# Designing a minibinder for a DUF892 family protein

The binder covers a largely helical surface of its target, a DUF892 family protein. Leucine, valine and phenylalanine side chains form a hydrophobic patch there, bordered by lysines and arginines and by a loop that carries tyrosines.

Target sequence: MKLSEHKDLKNAITDLPVKEKDRLLLRLVAKDKVLTEHLHYKLLEDNIDLENRKEQIKADVEAQIADLKKLNAKEGLVKVRKMITSVNHFYKVTKDPVGEVELKIFILNMVPFDFRKSTLGYRDYMILFSTFYLKTVAVTINKYKKLHEDLQFDLSEDLNNLLHKIYSSKLASSAEASNLPKEIN

The starting design is a 65-residue minibinder that meets this surface with its first two helices and the loop that follows them.

Starting sequence: MDIDDLMEAIMDILEEMIKNGSPEEKEVASDLLDVIGYIYVNYEDGEDDDKMEEMLEAILAFLRS

Modelled complex:
């Protein structure tokens, strides 16, 4: 059942006394951690808190980078995907698209490509890692292009550093096959 | 366990089956690992996380049985 298709239910909810709307709203919010964090951000936090959220993600990533170099490509893929998931959560909470792009560029710049060889050796997890990594870069570029011109300018150097890193690496042929740009603007 | 932990656990079991399993187990595990790898790379976190977790928990339980 979709609420949008039931006008009589929408009207009944809208017509509830304010006290009952408050109780219902708080009950629904309490069941959803992402919504709770979003409302905390929207109603109780300011620009200093936004900067602190971004800096915490960067610090957590920096703390993990030395360990990434000790991992095989499968383990590296799992760790990097968790880092990207934390940025996706940040966006769901803050709705800050420029912060999302900034943080993804930061993570992708920090991630090494020289993982340890797997002791089991059966699967080429480097192919899976490269596929995920380059897909994430492509999605990040698309989101970058939707940002306001001034915000694109602020991020352009870091994005071009990322593209240079990729095209100077063993991922270069895969990036070219995926039509990833060698530079922005 | 989150989705990334579940995926890693499933991949670890499938790798062990590929290394040490019967010829039939190796073939099935190889096919499953290809499917799991494809899903993992293409999965977008968000709306269906609970359903994905349930599915992966069921797969993991099956592999451990």
């Amino acid at each position: 059942m979709k609420l949008s298709e039931h006008k009589d239910l929408k009207n009944a909810i809208t017509d509830l006394p304010v006290k009952e709307k408050d109780r219902l709203l708080l009950r629904l919010v309490a069941k959803d951690k992402v919504l709770t964090e979003h409302l905390h951000y929207k109603l109780l936090e300011d620009n200093i808190d936004l900067e602190n959220r971004k800096e915490q993600i960067k610090a957590d990533v920096e703390a993990q980078i030395a360990d990434l170099k000790k991992l095989n490509a499968k383990e590296g893929l799992v760790k990097v995907r968790k880092m990207i998931t934390s940025v996706n959560h940040f966006y769901k909470v803050t709705k800050d698209p420029v912060g999302e792009v900034e943080l993804k560029i930061f993570i992708l710049n920090m991630v090494p490509f020289d993982f340890r060889k797997s002791t089991l050796g059966y699967r080429d997890y480097m192919i899976l890692f490269s596929t995920f990594y380059l897909k994430t870069v492509a999605v990040t570029i698309n989101k970058y292009k939707k940002l306001h011109e001034d915000l694109q300018f602020d991020l352009s150097e870091d994005l071009n550093n990322l593209l240079h890193k990729i095209y100077s690496s063993k991922l270069a042929s895969s990036a070219e096959a995926s039509n990833l740009p060698k530079e922005i603007n | 366990m989150d989705i990334d932990d579940l995926m890693e656990a499933i991949m670890d079991i499938l790798e062990e089956m590929i290394k040490n399993g019967s010829p039939e187990e190796k073939e099935v595990a190889s096919d499953l690992l290809d499917v799991i790898g494809y899903i993992y790379v293409n999965y977008e976190d968000g709306e269906d996380d609970d359903k994905m977790e349930e599915m992966l928990e069921a797969i993991l339980a099956f592999l451990r049985s």

All structures and outcomes described here are computed predictions, and none comes from an experiment. Each variant is built from the best design so far, called the parent, and compared with it. Residues numbered up to 65 in this text are the binder's, and those with higher numbers are the target's.

## 1. Glutamate 15 to aspartate

If glutamate 15 becomes aspartate, the parent is predicted to be outperformed as a binder of the target. In helix 1, Glu15 forms a salt bridge with target Lys74 and a hydrogen bond to Tyr125, and lies against both residues and Leu120. Asp15, a methylene shorter, keeps the polar interactions and gives up only the packing against Lys74.

Elsewhere, binder Met11 gains contact with Tyr125 and Val41 with Leu77, while Ser30 loses its hydrogen bonds to Arg123. The shorter acid may let nearby hydrophobic side chains settle closer to the target. This variant becomes the parent.

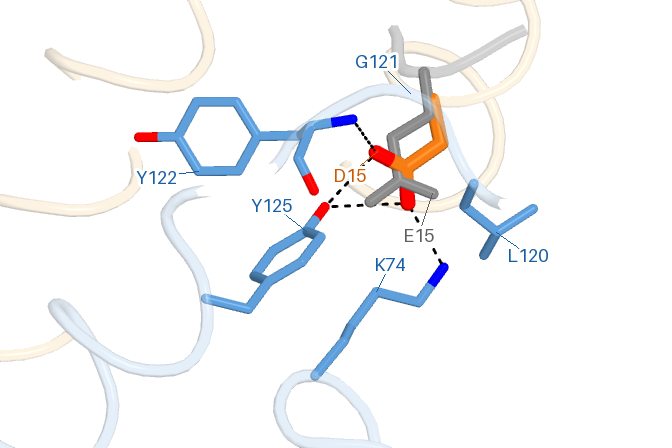
Glutamate 15 (gray) to aspartate (orange), with target Lys74, Leu120, Tyr122 and Tyr125 in blue. Dashes in these pictures mark polar contacts in a single prediction; the text goes by what most predictions agree on, which may be fewer bonds.

## 2. Lysine 19 to asparagine, serine 30 to glutamate

Owing to the mutations of lysine 19 to asparagine and serine 30 to glutamate, the modelled complex strengthens. Lys19 has no lasting partner, whereas Asn19 hydrogen bonds to the backbone of target Leu120. Ser30 only grazes Tyr122, and Glu30 sits near Asp124, a pairing of like charges that would normally repel.

The binder shifts, bringing Asp4 to Thr85 and Met7 to Arg81 while breaking the salt bridge between Asp5 and Lys82. The new bond from Asn19 is a plausible benefit, but neither mutation is tested alone. Both are carried forward.

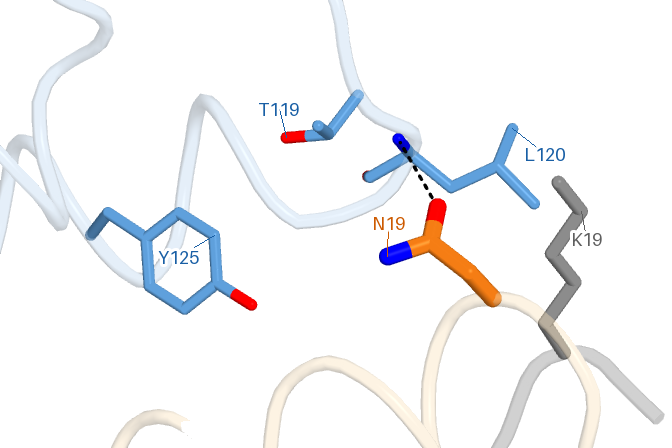
Lysine 19 to asparagine, beside target Thr119, Leu120 and Tyr125.

## 3. Isoleucine 36 to methionine

With isoleucine 36 changed to methionine, predicted binding is greatly reduced. Ile36 in helix 2 rests on target Leu128, but Met36 finds no stable contact. The binder moves, and its Met11 comes away from Lys74 and Leu128. A branched, fairly rigid side chain probably supports this hydrophobic cluster better than a flexible one. The parent stays.

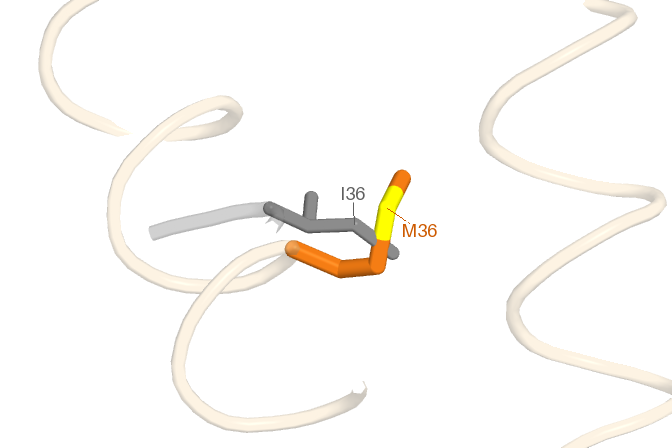
Isoleucine 36 to methionine, with the parent laid onto the new pose and no target residue near enough to draw.

## 4. Aspartate 2 to glutamate, glutamate 8 to leucine

If aspartate 2 becomes glutamate and glutamate 8 becomes leucine, the parent is expected to remain by far the better binder. Asp2 has no regular contact, and Glu2 only brushes target Lys82. Leu8 keeps the contact that Glu8 makes with Val78 and adds Lys74, but cannot form its salt bridge with Lys82.

In the shifted pose, binder Asp4 leaves Thr85 and Met7 leaves Arg81, although Asp5 and Asp34 gain salt bridges. The loss cannot be assigned to either mutation, and the variant is set aside.

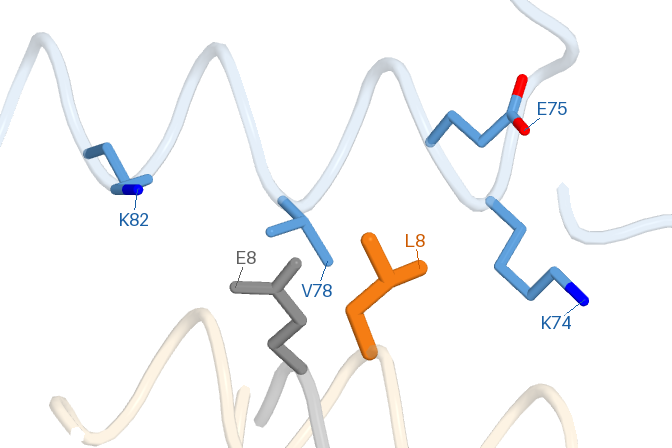
Glutamate 8 to leucine, among target Lys74, Glu75, Val78 and Lys82.

## 5. Leucine 33 to tyrosine

Owing to the change of leucine 33 to tyrosine, the computed complex weakens sharply. Leu33 in helix 2 lies against target Asp124 and Tyr125, while Tyr33 reaches Arg123, Tyr125 and Leu128. The binder shifts, and Asp4 loses its packing with Thr85, Met7 with Arg81 and Met11 with Leu128. Making room for the ring appears to come at the expense of helix 1. Leucine is retained.

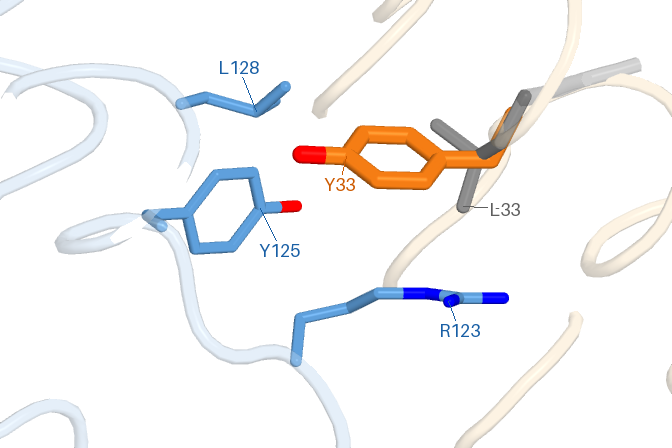
Leucine 33 to tyrosine near target Arg123, Tyr125 and Leu128, with the parent laid onto the new pose.

## 6. Mutations at positions 15, 30, 43 and 47

With aspartate 15 to lysine, glutamate 30 to asparagine, tyrosine 43 to leucine and glutamate 47 to aspartate applied, binding is predicted to fall steeply. In the parent, Asp15 touches target Lys74 and hydrogen bonds to Tyr125, Glu30 lies near Asp124, the Tyr43 backbone bonds to Lys135, and Glu47 skims Lys143.

The variant cannot be placed reliably on the target, so its contacts are unknown. Repulsion between Lys15 and Lys74 is a reasonable suspect, though the other mutations may contribute. None is kept.

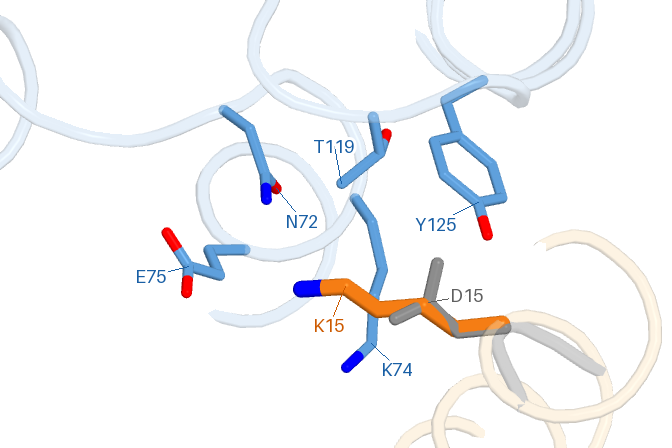
Aspartate 15 to lysine near target Lys74, Glu75 and Tyr125, with the variant laid onto the parent's pose.

## 7. Leucine 33 to arginine

If leucine 33 becomes arginine, the parent is predicted to bind much better than the variant. Arg33 preserves leucine's contacts with target Asp124 and Tyr125 and adds a salt bridge to Asp124. However, the pose shifts, and binder Asp4 loses its packing against Arg81 and its hold on Thr85. As with tyrosine, a larger side chain here seems to gain locally while unsettling helix 1. The parent is unchanged.

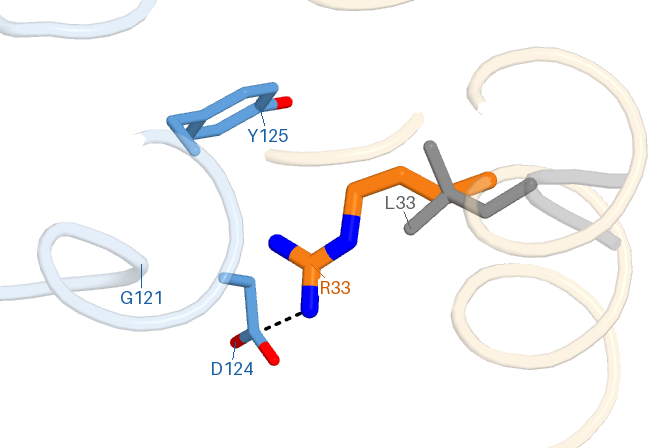
Leucine 33 to arginine near target Gly121, Asp124 and Tyr125, with the parent laid onto the new pose.

## 8. Aspartate 12 to tryptophan

Owing to the mutation of aspartate 12 to tryptophan, the predicted complex becomes far weaker. Asp12 in helix 1 forms a salt bridge with target Lys74. Trp12 instead lies against Arg123, with the binder docked in a different way. The charge pair probably helps position the helix, a job that a bulky neutral ring cannot take over. Aspartate stays.

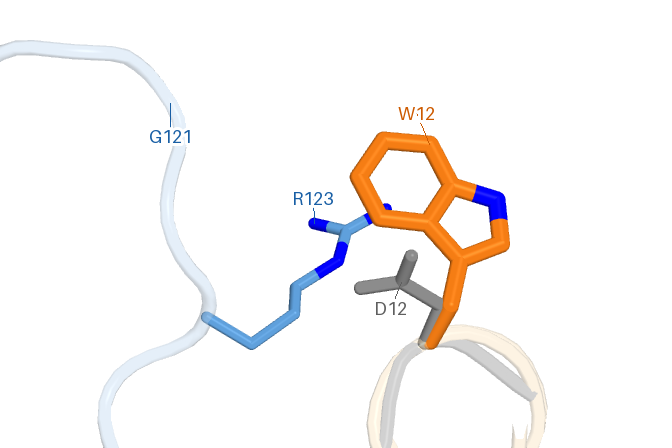
Aspartate 12 to tryptophan near target Gly121 and Arg123, with the parent laid onto the new pose.

## 9. Mutations at positions 4, 8, 11 and 44

With aspartate 4 to asparagine, glutamate 8 to leucine, methionine 11 to leucine and glutamate 44 to valine applied, predicted binding is enhanced. Asn4 replaces the salt bridge to target Arg81 with a hydrogen bond and still bonds to Thr85. Leu8 gives up the Lys82 salt bridge and rests on Lys74 and Val78. Leu11 keeps methionine's contacts with Lys74 and Tyr125 but not Leu128.

In the loop, Glu44 touches Val139 and pairs with Lys143. Val44 instead nestles among Phe132, Lys135, Thr136 and Val139, and its backbone bonds to Asn88. The pose shifts, and binder Asp5 regains Lys82. Covering this partly hydrophobic pocket may be the main benefit, but no mutation is isolated, and Leu8 also appears in the much poorer variant 4. All four pass into the new parent.

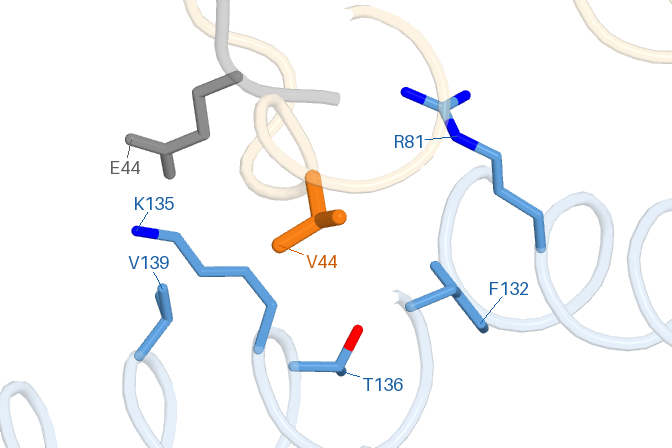
Glutamate 44 to valine near target Phe132, Lys135, Thr136 and Val139, with the previous parent laid onto the new pose.

## 10. Aspartate 45 to arginine

If aspartate 45 becomes arginine, the parent is expected to be the far stronger binder. Asp45 in the loop makes only glancing contact with target Asn88, Lys104, Val139 and Lys143, yet the arginine variant has no dependable pose. An acid may suit the nearby lysines even without a steady salt bridge, and arginine reverses that charge. The mutation is dropped.

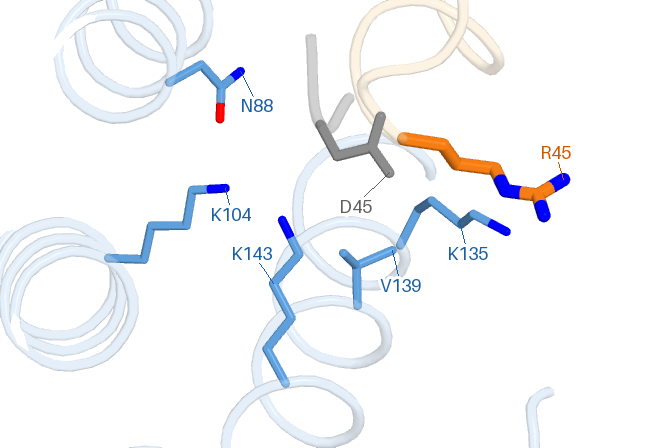
Aspartate 45 to arginine near target Asn88, Lys104 and Lys143, with the variant laid onto the parent's pose.

## 11. Mutations at positions 3, 37, 40 and 41

Owing to isoleucine 3 to glutamine, glycine 37 to tyrosine, tyrosine 40 to glutamine and valine 41 to tryptophan, the modelled complex weakens. Position 3 hardly reaches target Arg81 in either form. Where Gly37 only skims Leu128, Tyr37 meets Ile127 and Leu128 and bonds to the latter's backbone.

Gln40 loses tyrosine's packing with Leu77, Val78 and Arg81, though it hydrogen bonds to Arg81 and reaches Leu128, Phe132 and Lys135. Trp41 touches Thr131 and Lys135 but gives up valine's contacts with Leu77, Leu128 and Phe132. A poorer fit to the hydrophobic patch may outweigh the added hydrogen bonds. The parent stays.

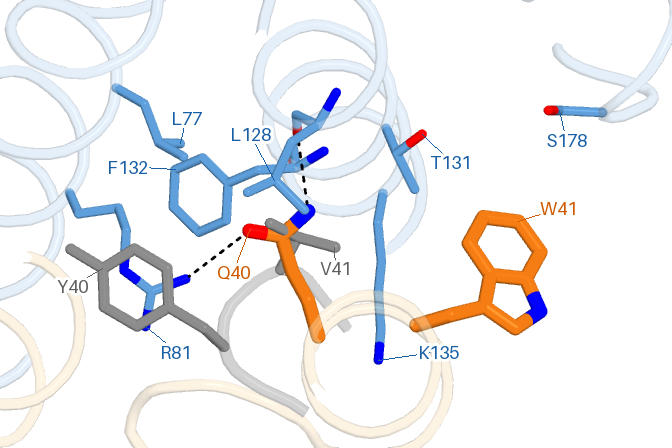
Tyrosine 40 to glutamine and valine 41 to tryptophan, among target Leu77, Arg81, Leu128, Thr131, Phe132 and Lys135.

## 12. Mutations at positions 4, 26, 42 and 44

With asparagine 4 to aspartate, lysine 26 to arginine, asparagine 42 to histidine and valine 44 to glutamate applied, computed binding is much reduced. Asp4 restores the salt bridge with target Arg81 but lacks the bond to Thr85. Positions 26 and 42 have little or no contact before or after.

Glu44 loses valine's hold on the pocket and merely brushes Lys135. This fits the proposed role of Val44, although position 4 again changes alongside it. The variant is not kept.

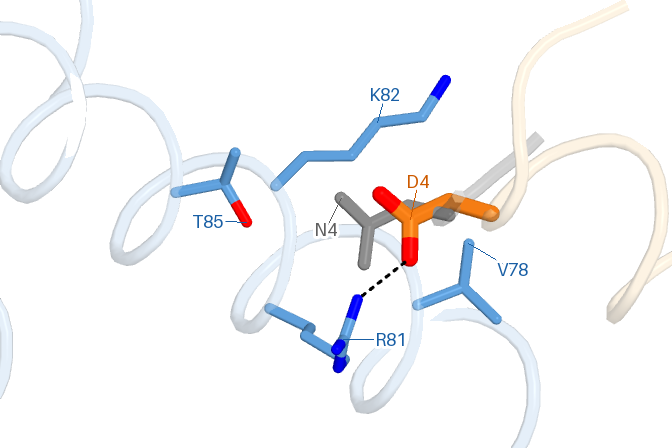
Asparagine 4 to aspartate, beside target Val78, Arg81, Lys82 and Thr85.

## 13. Aspartate 45 to leucine

If aspartate 45 becomes leucine, the parent is predicted to stay well ahead as a binder. The light contacts of Asp45 near target Lys104 and Lys143 again give way to a complex with no reliable arrangement. Leucine is neutral, so repulsion cannot explain both results at this position. The loss of the small acid, through its charge or its effect on loop shape, is the likelier common cause. Asp45 remains.

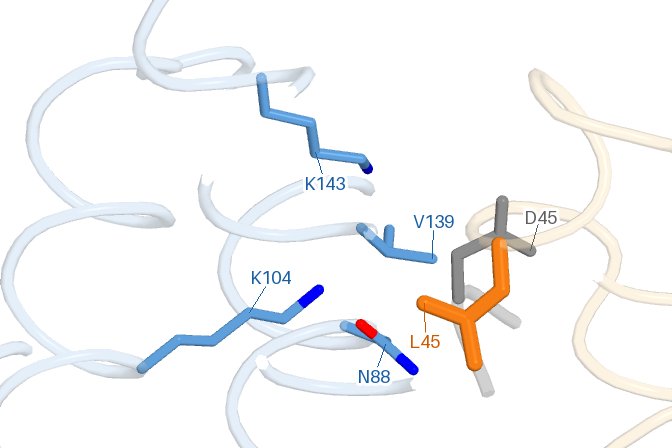
Aspartate 45 to leucine, with target Asn88, Lys104, Val139 and Lys143.

## 14. Aspartate 5 to tyrosine, valine 41 to tyrosine

Owing to the changes of aspartate 5 and valine 41 to tyrosine, the complex is expected to weaken greatly. Tyr5 loses the salt bridge with target Lys82 and finds no replacement, and neighbouring Asn4 lets go of Arg81 and Thr85. Tyr41, like Trp41, meets Thr131 and Lys135 while losing Leu77, Leu128 and Phe132, which suggests that valine's site is too tight for a ring. Either mutation could be responsible, and neither is kept.

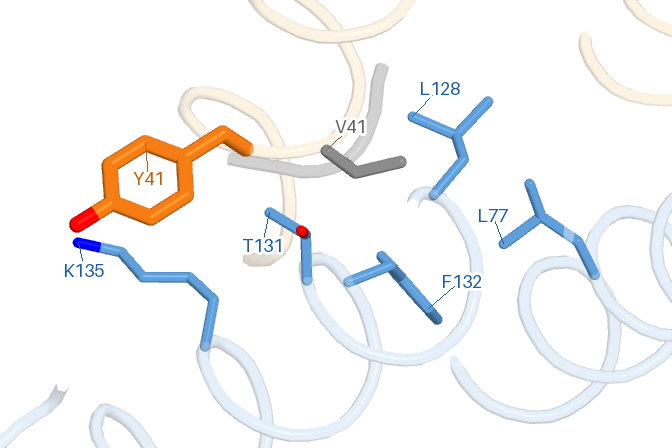
Valine 41 to tyrosine, among target Leu77, Leu128, Thr131, Phe132 and Lys135.

## 15. Glutamate 16 to phenylalanine

With glutamate 16 changed to phenylalanine, predicted binding drops sharply. Glu16 only grazes target Tyr122, and Phe16 has no lasting contact. Farther away, binder Tyr40 loses Val78 and its backbone bond to Arg81, and Val41 loses Leu77. The local contacts do not explain so large an effect. Glutamate is retained.

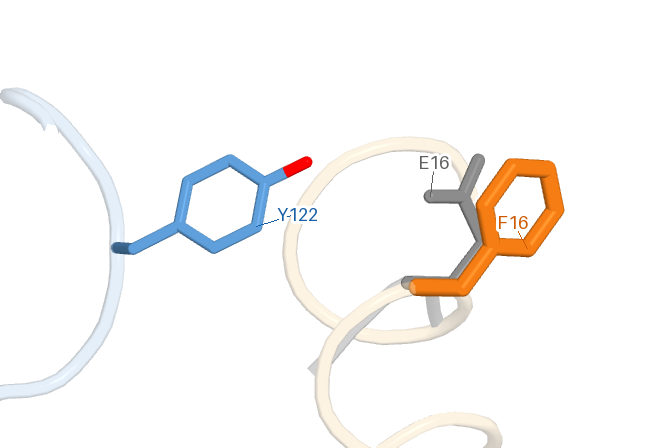
Glutamate 16 to phenylalanine, beside target Tyr122.

## 16. Tyrosine 43 to glutamate

If tyrosine 43 becomes glutamate, the parent is predicted to be roughly matched as a binder. Both residues hydrogen bond to target Arg81 through the backbone, which may be why the swap matters little. Binder Asp45 gains a salt bridge with Lys104 but also approaches the like-charged Glu100, and Glu16 bonds to Tyr122. With no clear gain, the parent stays.

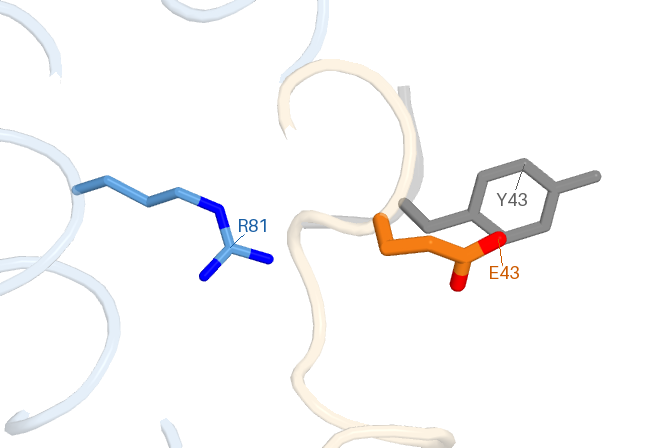
Tyrosine 43 to glutamate, beside target Arg81.

## The final design

The best design is variant 9, which includes the mutations of variants 1 and 2 and is predicted to bind far better than the start, with a confidently modelled interface. Its new residues are Asn4, Leu8, Leu11, Asp15, Asn19, Glu30 and Val44.

Final sequence: MDINDLMLAILDILDEMINNGSPEEKEVAEDLLDVIGYIYVNYVDGEDDDKMEEMLEAILAFLRS

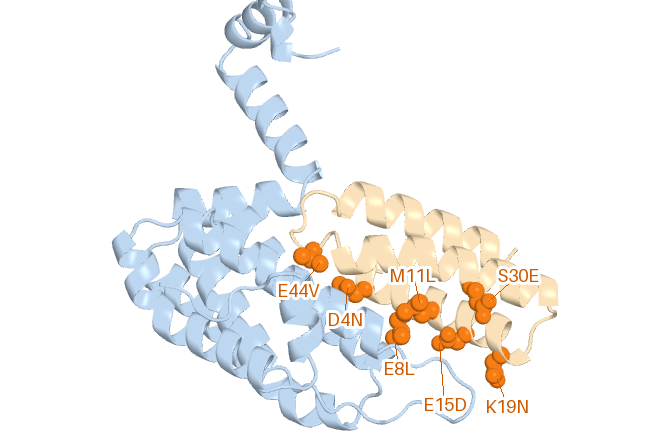
The final complex, with the target in pale blue, the binder in pale orange and the side chains that differ from the start as orange spheres.

## What this target wants from a binder

Along helix 1, the predictions favor acids facing the target's lysines: Asp12 and the short Asp15 at Lys74, and Asp5 at Lys82. Asn4 bonds to Arg81 and Thr85, while Leu8 and Leu11 cover Lys74, Val78 and Tyr125, though these three are supported only as part of a group.

On helix 2 and the loop, they favor hydrophobic side chains that fit closely: Leu33 at Tyr125, isoleucine at 36, Tyr40 across Leu77, Val78 and Arg81, and compact valines at 41 and 44 around Phe132. Aspartate is preferred at 45 despite its sparse contacts, while position 43 binds through its backbone and accepts tyrosine or glutamate.

The predictions disfavor larger residues at 33, methionine at 36, and aromatic replacements for the acids at 12 and 16. Variants with several mutations also caution against rings at 41, lysine at 15 and glutamate at 44. An added local contact does not ensure better predicted binding when it disturbs the rest of the interface.